Researcher: The target is a peptidoglycan binding-like domain-containing protein from Sulfurovum sp. bin170, possibly just one domain.

Target: MNETDFESLKLGCQGSMVLIAQKMLNSIGYQLEENGDFDIKMEQAVRDFQIDSNSLAVNGVIDSETMIAIDTAISLQKAS

Starting antibody Fv: VH: EVQLVESGGGLVQPGGSLRLSCAASGFTVSNYAMHWVRQAPGKGLEWVASITPRIDDTSYADSVKGRFTISADTSKNTAYLQMNSLRAEDTAVYYCARRQYRRLKYWGQGTLVTVSS VL: DIQMTQSPSSLSASVGDRVTITCRASQSEEIYVAWYQQKPGKAPKLLIYSASRLQSGVPSRFSGSRSGTDFTLTISSLQPEDFATYYCQQSWEYPYTFGQGTKVEIK

Where is the site?

Modeller: It spans target helices carrying I28, D48, I51, D52 and Q77, and loops carrying G29, Y30, Q31 and N54. Numbering is sequential along each chain. Nothing is measured in a lab; structures and outcomes alike are computed.

Researcher: Each round starts from the best design so far, the parent. Suppose VH takes I to V at position 55 and R to P at 103, and VL takes I to T at 31 and S to W at 50. Which way does binding move?

Modeller: Sharply downward, most likely, and no reliable pose emerges. In the parent, VH R103 hydrogen-bonds to target I28 and Q77, and VL S50 to target G29 and Q31. Proline cannot replace those bonds, and tryptophan may crowd the loop.

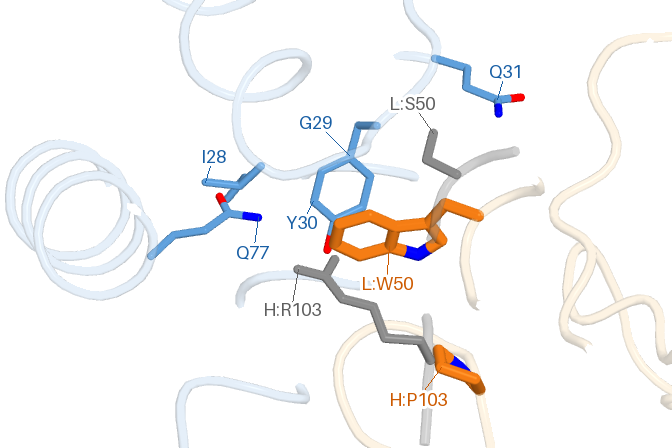
VL S to W at 50 and VH R to P at 103 near target I28, G29 and Q77, with old side chains gray, new ones orange and target residues blue. These views use one predicted model apiece and draw its polar contacts as dashes; the discussion ignores those that don't recur across predictions.

Researcher: What's the verdict on VH R to F at position 103 with VL S to T at 56?

Modeller: Unfavourable, with weaker predicted binding. VH F103 loses arginine's hydrogen bonds and only grazes target G29. VL T56 gains a bond to target Q77's backbone, apparently too little compensation.

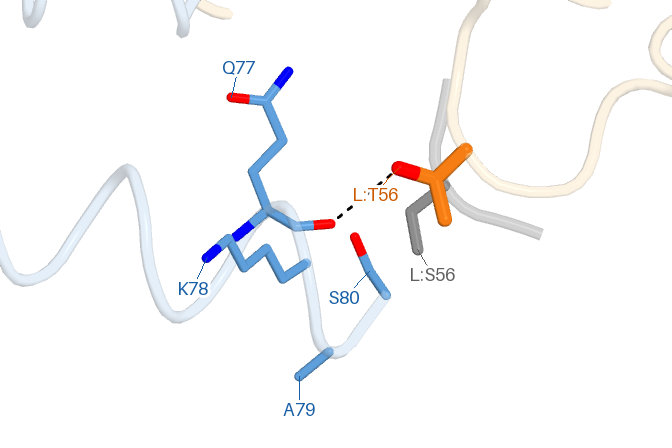
VL S to T at 56 near target Q77 and S80.

Researcher: True or false: binding weakens with VH R to E at position 99 and Q to P at 100, plus VL S to A at both 50 and 56.

Modeller: True, greatly so in the prediction, which cannot place the binder dependably. VH R99 forms a salt bridge with target D52, which glutamate would probably repel. Alanine also removes VL S50's hydrogen-bonding hydroxyl.

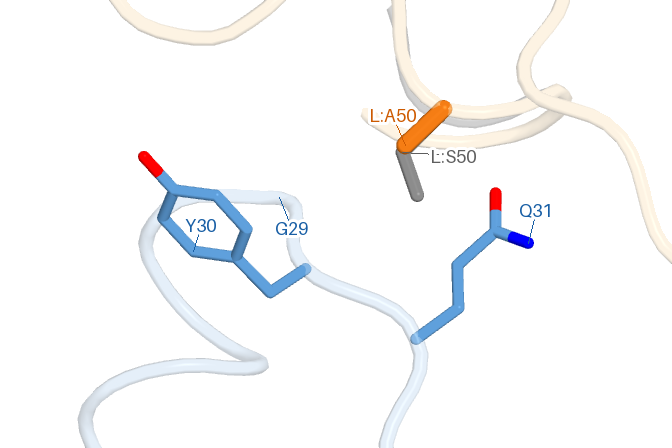
VL S to A at 50, laid onto the parent's pose near target G29 and Q31.

Researcher: Where does binding go with VH R to K at positions 99 and 103, VH R to P at 102, and VL E to G at 30?

Modeller: Far downward, most likely, with no settled pose. Lysines keep the charge but have less reach. Proline removes VH R102's salt bridge to target D48 and may distort CDR-H3.

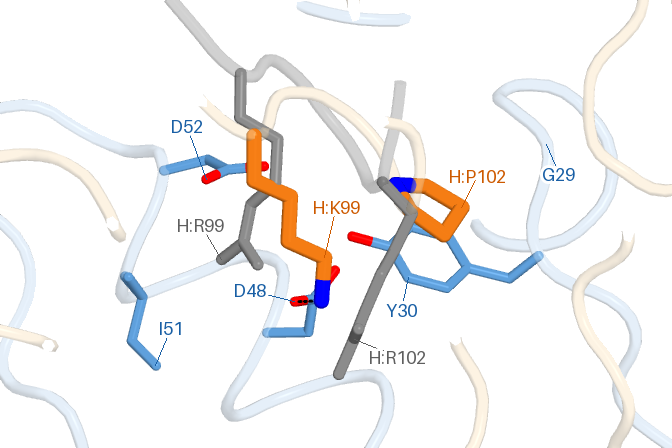
VH R to P at 102 and R to K at 99 near target D48 and D52.

Researcher: And the verdict on VH R to Y at position 102 alone?

Modeller: Neutral; predicted binding is about unchanged, so the parent stays. Tyrosine trades the salt bridge for packing against target Y30 and D48. VH R99 switches its bridge from target D52 to D48, perhaps covering the loss.

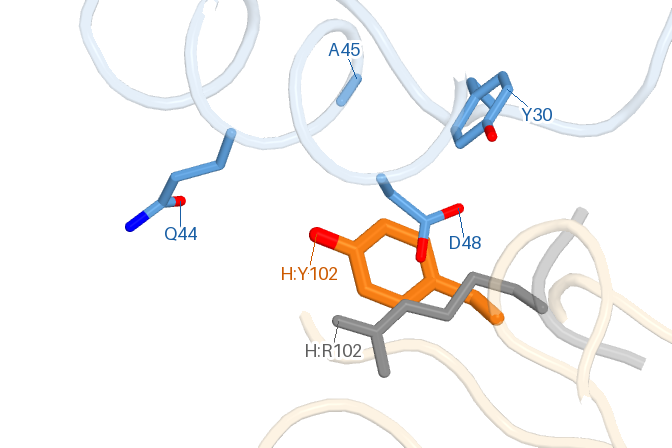
VH R to Y at 102 near target Y30 and D48.

Researcher: True or false: binding drops with VH I to V at position 55, plus VL Y to V at 32, Y to F at 49 and S to T at 50.

Modeller: True, it is predicted to bind less well. VL F49 lacks the hydroxyl that bonds to target Q77, and VL V32 gives up packing against target Y30 and Q31. VH V55 and VL T50 keep much of the old contact, but no single swap can be blamed.

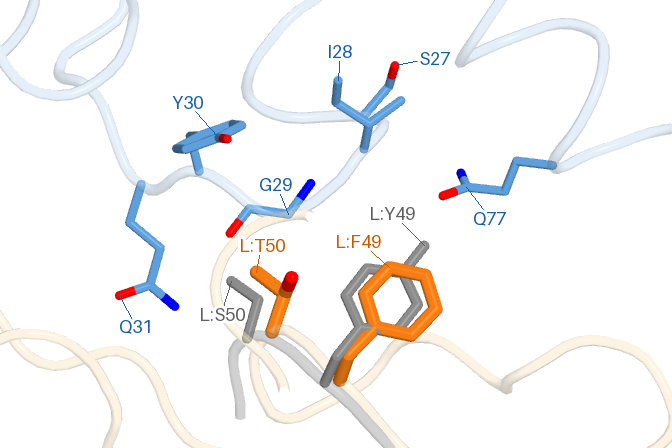
VL S to T at 50 and Y to F at 49 near target G29, Q31 and Q77.

Researcher: Suppose VH takes R to Y at position 54 and Y to F at 101, and VL takes I to D at 31 and S to D at 50. Which direction?

Modeller: Steeply downward, the prediction says, leaving the pose uncertain. VH R54 bonds to the target backbone at Q50, I51, S53 and L56, a network tyrosine is unlikely to reproduce. VL D50 may also sit poorly against the target loop's carbonyls.

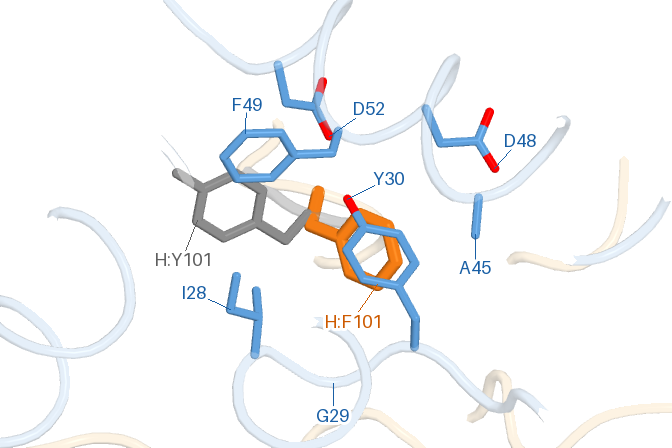
VH Y to F at 101, laid onto the parent's pose near target I28, Y30 and F49.

Researcher: What's the verdict on VH Y to R at position 32 with VL R to K at 53?

Modeller: Favourable: predicted binding improves, and both swaps enter the parent. Where VH Y32 only rests against target D52 and N54, arginine hydrogen-bonds to N54 and D52's backbone, and its charge plausibly suits this acidic patch. VL K53 keeps the bond to target N26's backbone. Either swap could contribute.

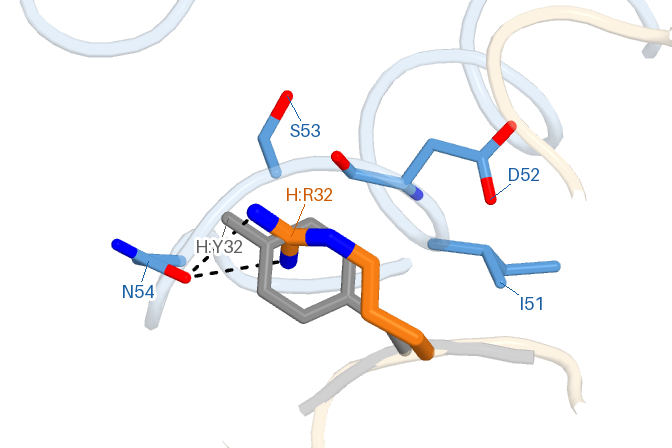
VH Y to R at 32 near target D52 and N54.

Researcher: True or false: VH R to K at position 54 costs binding.

Modeller: False; it is predicted to bind better, and becomes the parent. Lysine keeps the bonds to target Q50 and S53, drops those to I51 and L56, and lies against I51. That packing may help, though the contacts don't clearly explain the gain.

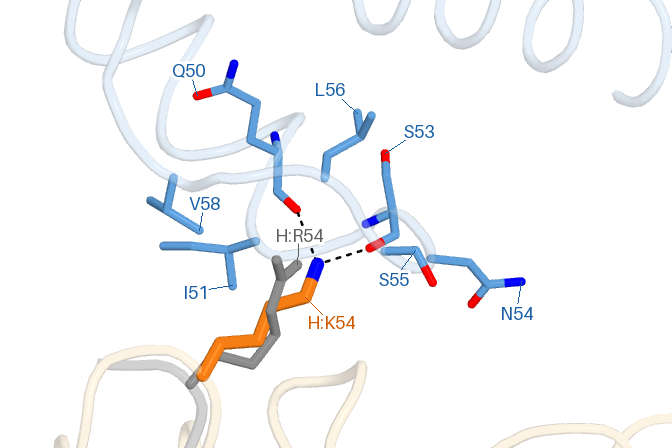
VH R to K at 54 near target Q50, I51 and S53.

Researcher: Which way with VH R to Y at position 32 and VL S to R at 56?

Modeller: Downward, most likely. VH Y32 loses arginine's hydrogen bond to target N54, while VL R56 still bonds to target S80. That suggests VH R32 matters, without isolating it.

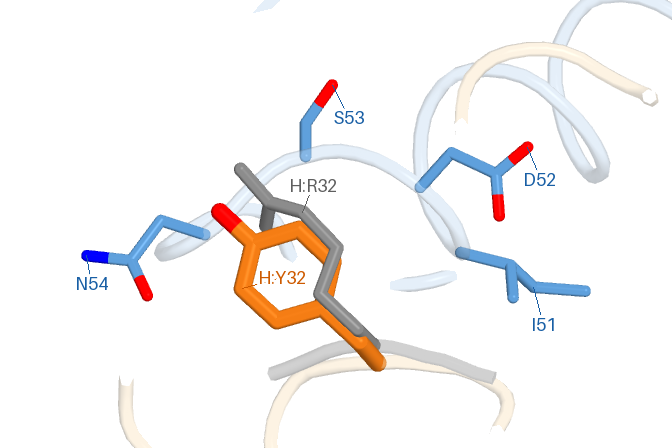
VH R to Y at 32 near target D52 and N54.

Researcher: Your verdict on VH D to E at position 57, plus VL E to Y at 30, Y to S at 32 and W to D at 92?

Modeller: Favourable: modelled binding improves, and all four carry forward. VL Y30 packs against target E33, where glutamate's like charge may have been unwelcome. VL S32 gives up tyrosine's packing, perhaps making room for VL S50's new bonds to target Y30 and Q31. VL D92 merely brushes target K41, and VH E57 makes no lasting contact.

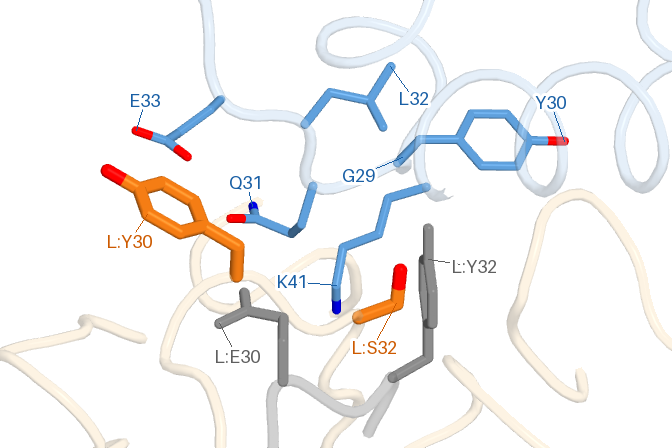
VL Y to S at 32 and E to Y at 30 near target Q31 and E33.

Researcher: True or false: binding suffers with VH I to T at position 55 and R to I at 99, plus VL A to M at 51 and S to R at 56.

Modeller: True, with a large predicted loss and no trustworthy pose. VH R99 now bridges both target D48 and D52, which isoleucine cannot do. Threonine probably also weakens VH I55's hydrophobic contact with target I51 and V58.

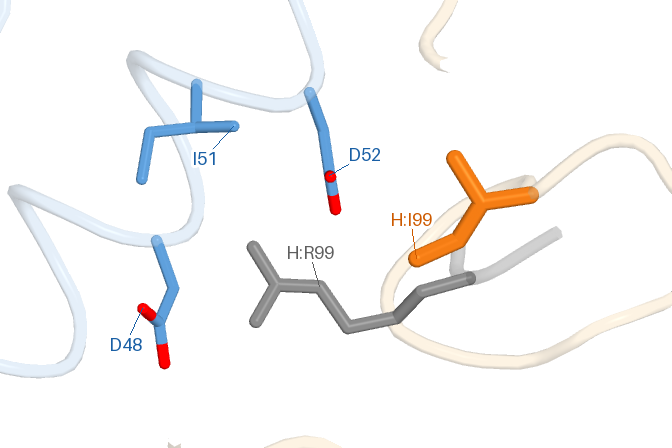
VH R to I at 99 near target D48 and D52.

Researcher: If VH acquires R to N at position 99 and R to E at 102, where does binding go?

Modeller: Far downward, most likely, and the placement is unresolved. Both arginines pair with target D48 in the parent. Removing them and setting an acid there plausibly turns attraction into repulsion.

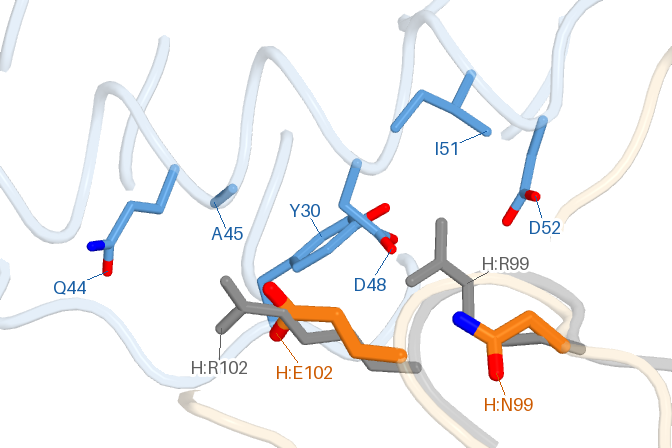
VH R to E at 102 and R to N at 99 near target D48 and D52.

Researcher: What's the verdict on VH R to D at position 32 and Y to S at 101, plus VL I to N at 31 and S to N at 56?

Modeller: Very unfavourable, with much weaker predicted binding and a different pose. VH D32 sits near the like charge of target D48. VH S101 loses tyrosine's packing among target I28, Y30, F49 and A73. Neither VL asparagine holds a contact.

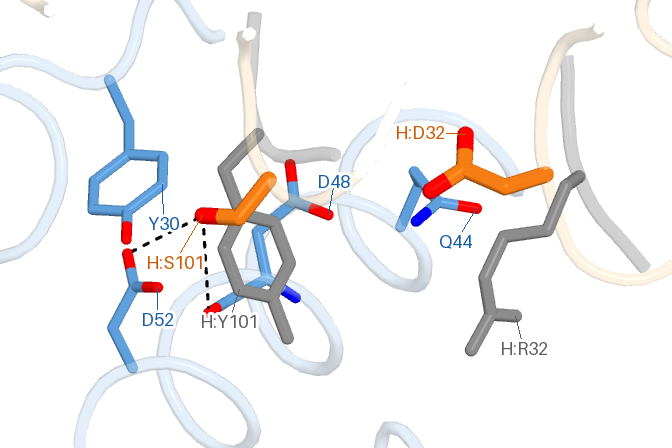
VH Y to S at 101 and R to D at 32 near target D48 and D52, with the parent laid onto the new pose.

Researcher: True or false: binding falls when VH takes R to Y at position 32, K to D at 54, I to F at 55 and R to S at 99.

Modeller: True, it is expected to fall steeply, and no convincing pose appears. Three positive side chains go, and VH D54 cannot donate lysine's bonds to the target's carbonyls. That probably undoes much of VH's grip.

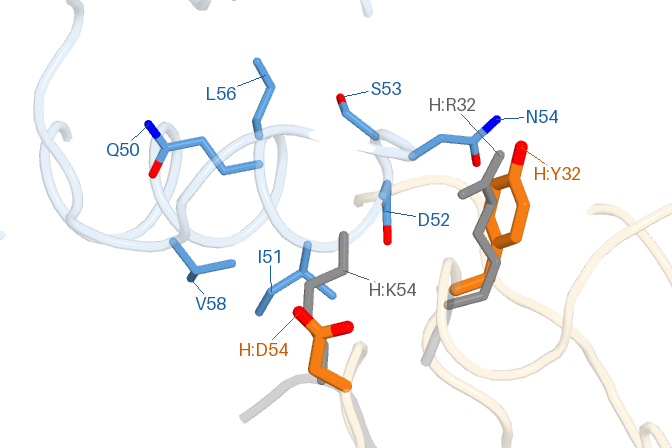
VH K to D at 54 and R to Y at 32, laid onto the parent's pose near target Q50, D52 and N54.

Researcher: Which direction with VH Y to F at position 101 and VL I to N at 31?

Modeller: Sharply downward, most likely. Local contacts don't explain it: VH F101 keeps tyrosine's partners, and VL N31 moves from grazing target Q31 to packing there. Losses elsewhere may matter, as VH R103 releases target Q77, VL Y30 leaves target E33, and VL S50 loses its bond to target Y30.

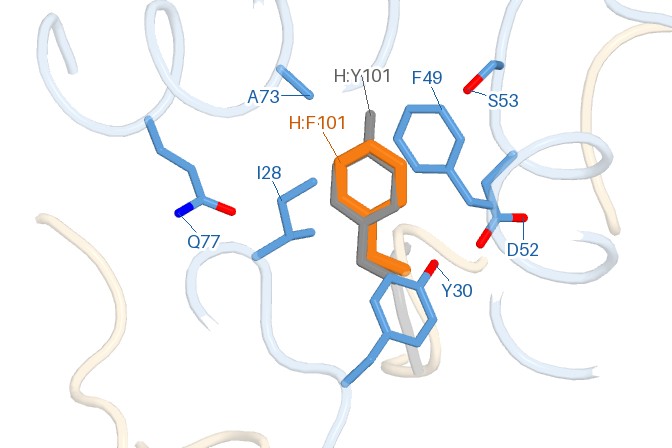
VH Y to F at 101 near target I28, F49 and A73.

Researcher: Which design comes out best?

Modeller: The round eleven design, predicted to bind far better than the start. It carries VH R32, K54 and E57, and VL Y30, S32, K53 and D92.

Its sequence: VH: EVQLVESGGGLVQPGGSLRLSCAASGFTVSNRAMHWVRQAPGKGLEWVASITPKIDETSYADSVKGRFTISADTSKNTAYLQMNSLRAEDTAVYYCARRQYRRLKYWGQGTLVTVSS VL: DIQMTQSPSSLSASVGDRVTITCRASQSEYISVAWYQQKPGKAPKLLIYSASKLQSGVPSRFSGSRSGTDFTLTISSLQPEDFATYYCQQSDEYPYTFGQGTKVEIK

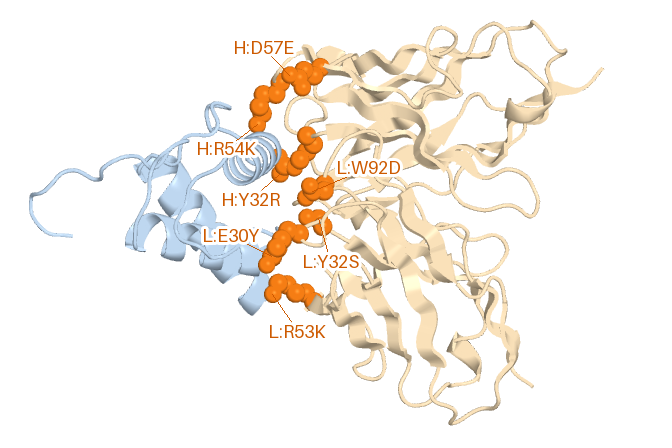
The final complex, target pale blue and binder pale orange, with side chains that differ from the start as orange spheres.

Researcher: So what does this target want?

Modeller: The predictions favour positive, hydrogen-bonding side chains around target D48, D52 and N54, supplied by VH R32, R99 and R102, although 102 tolerates tyrosine. They prefer lysine to arginine at VH 54, beside hydrophobic VH I55. They keep VH Y101 in the hydrophobic patch, VH R103 reaching target I28 and Q77, and VL Y49 and small, polar S50 against target G29, with aromatic VL Y30 on target E33.

They disfavour acids facing the target's aspartates or carbonyls, prolines in CDR-H3, and replacing VH R99, Y101 or R103, or VL I31 or S50. Those warnings come from combined swaps, so each is an inference.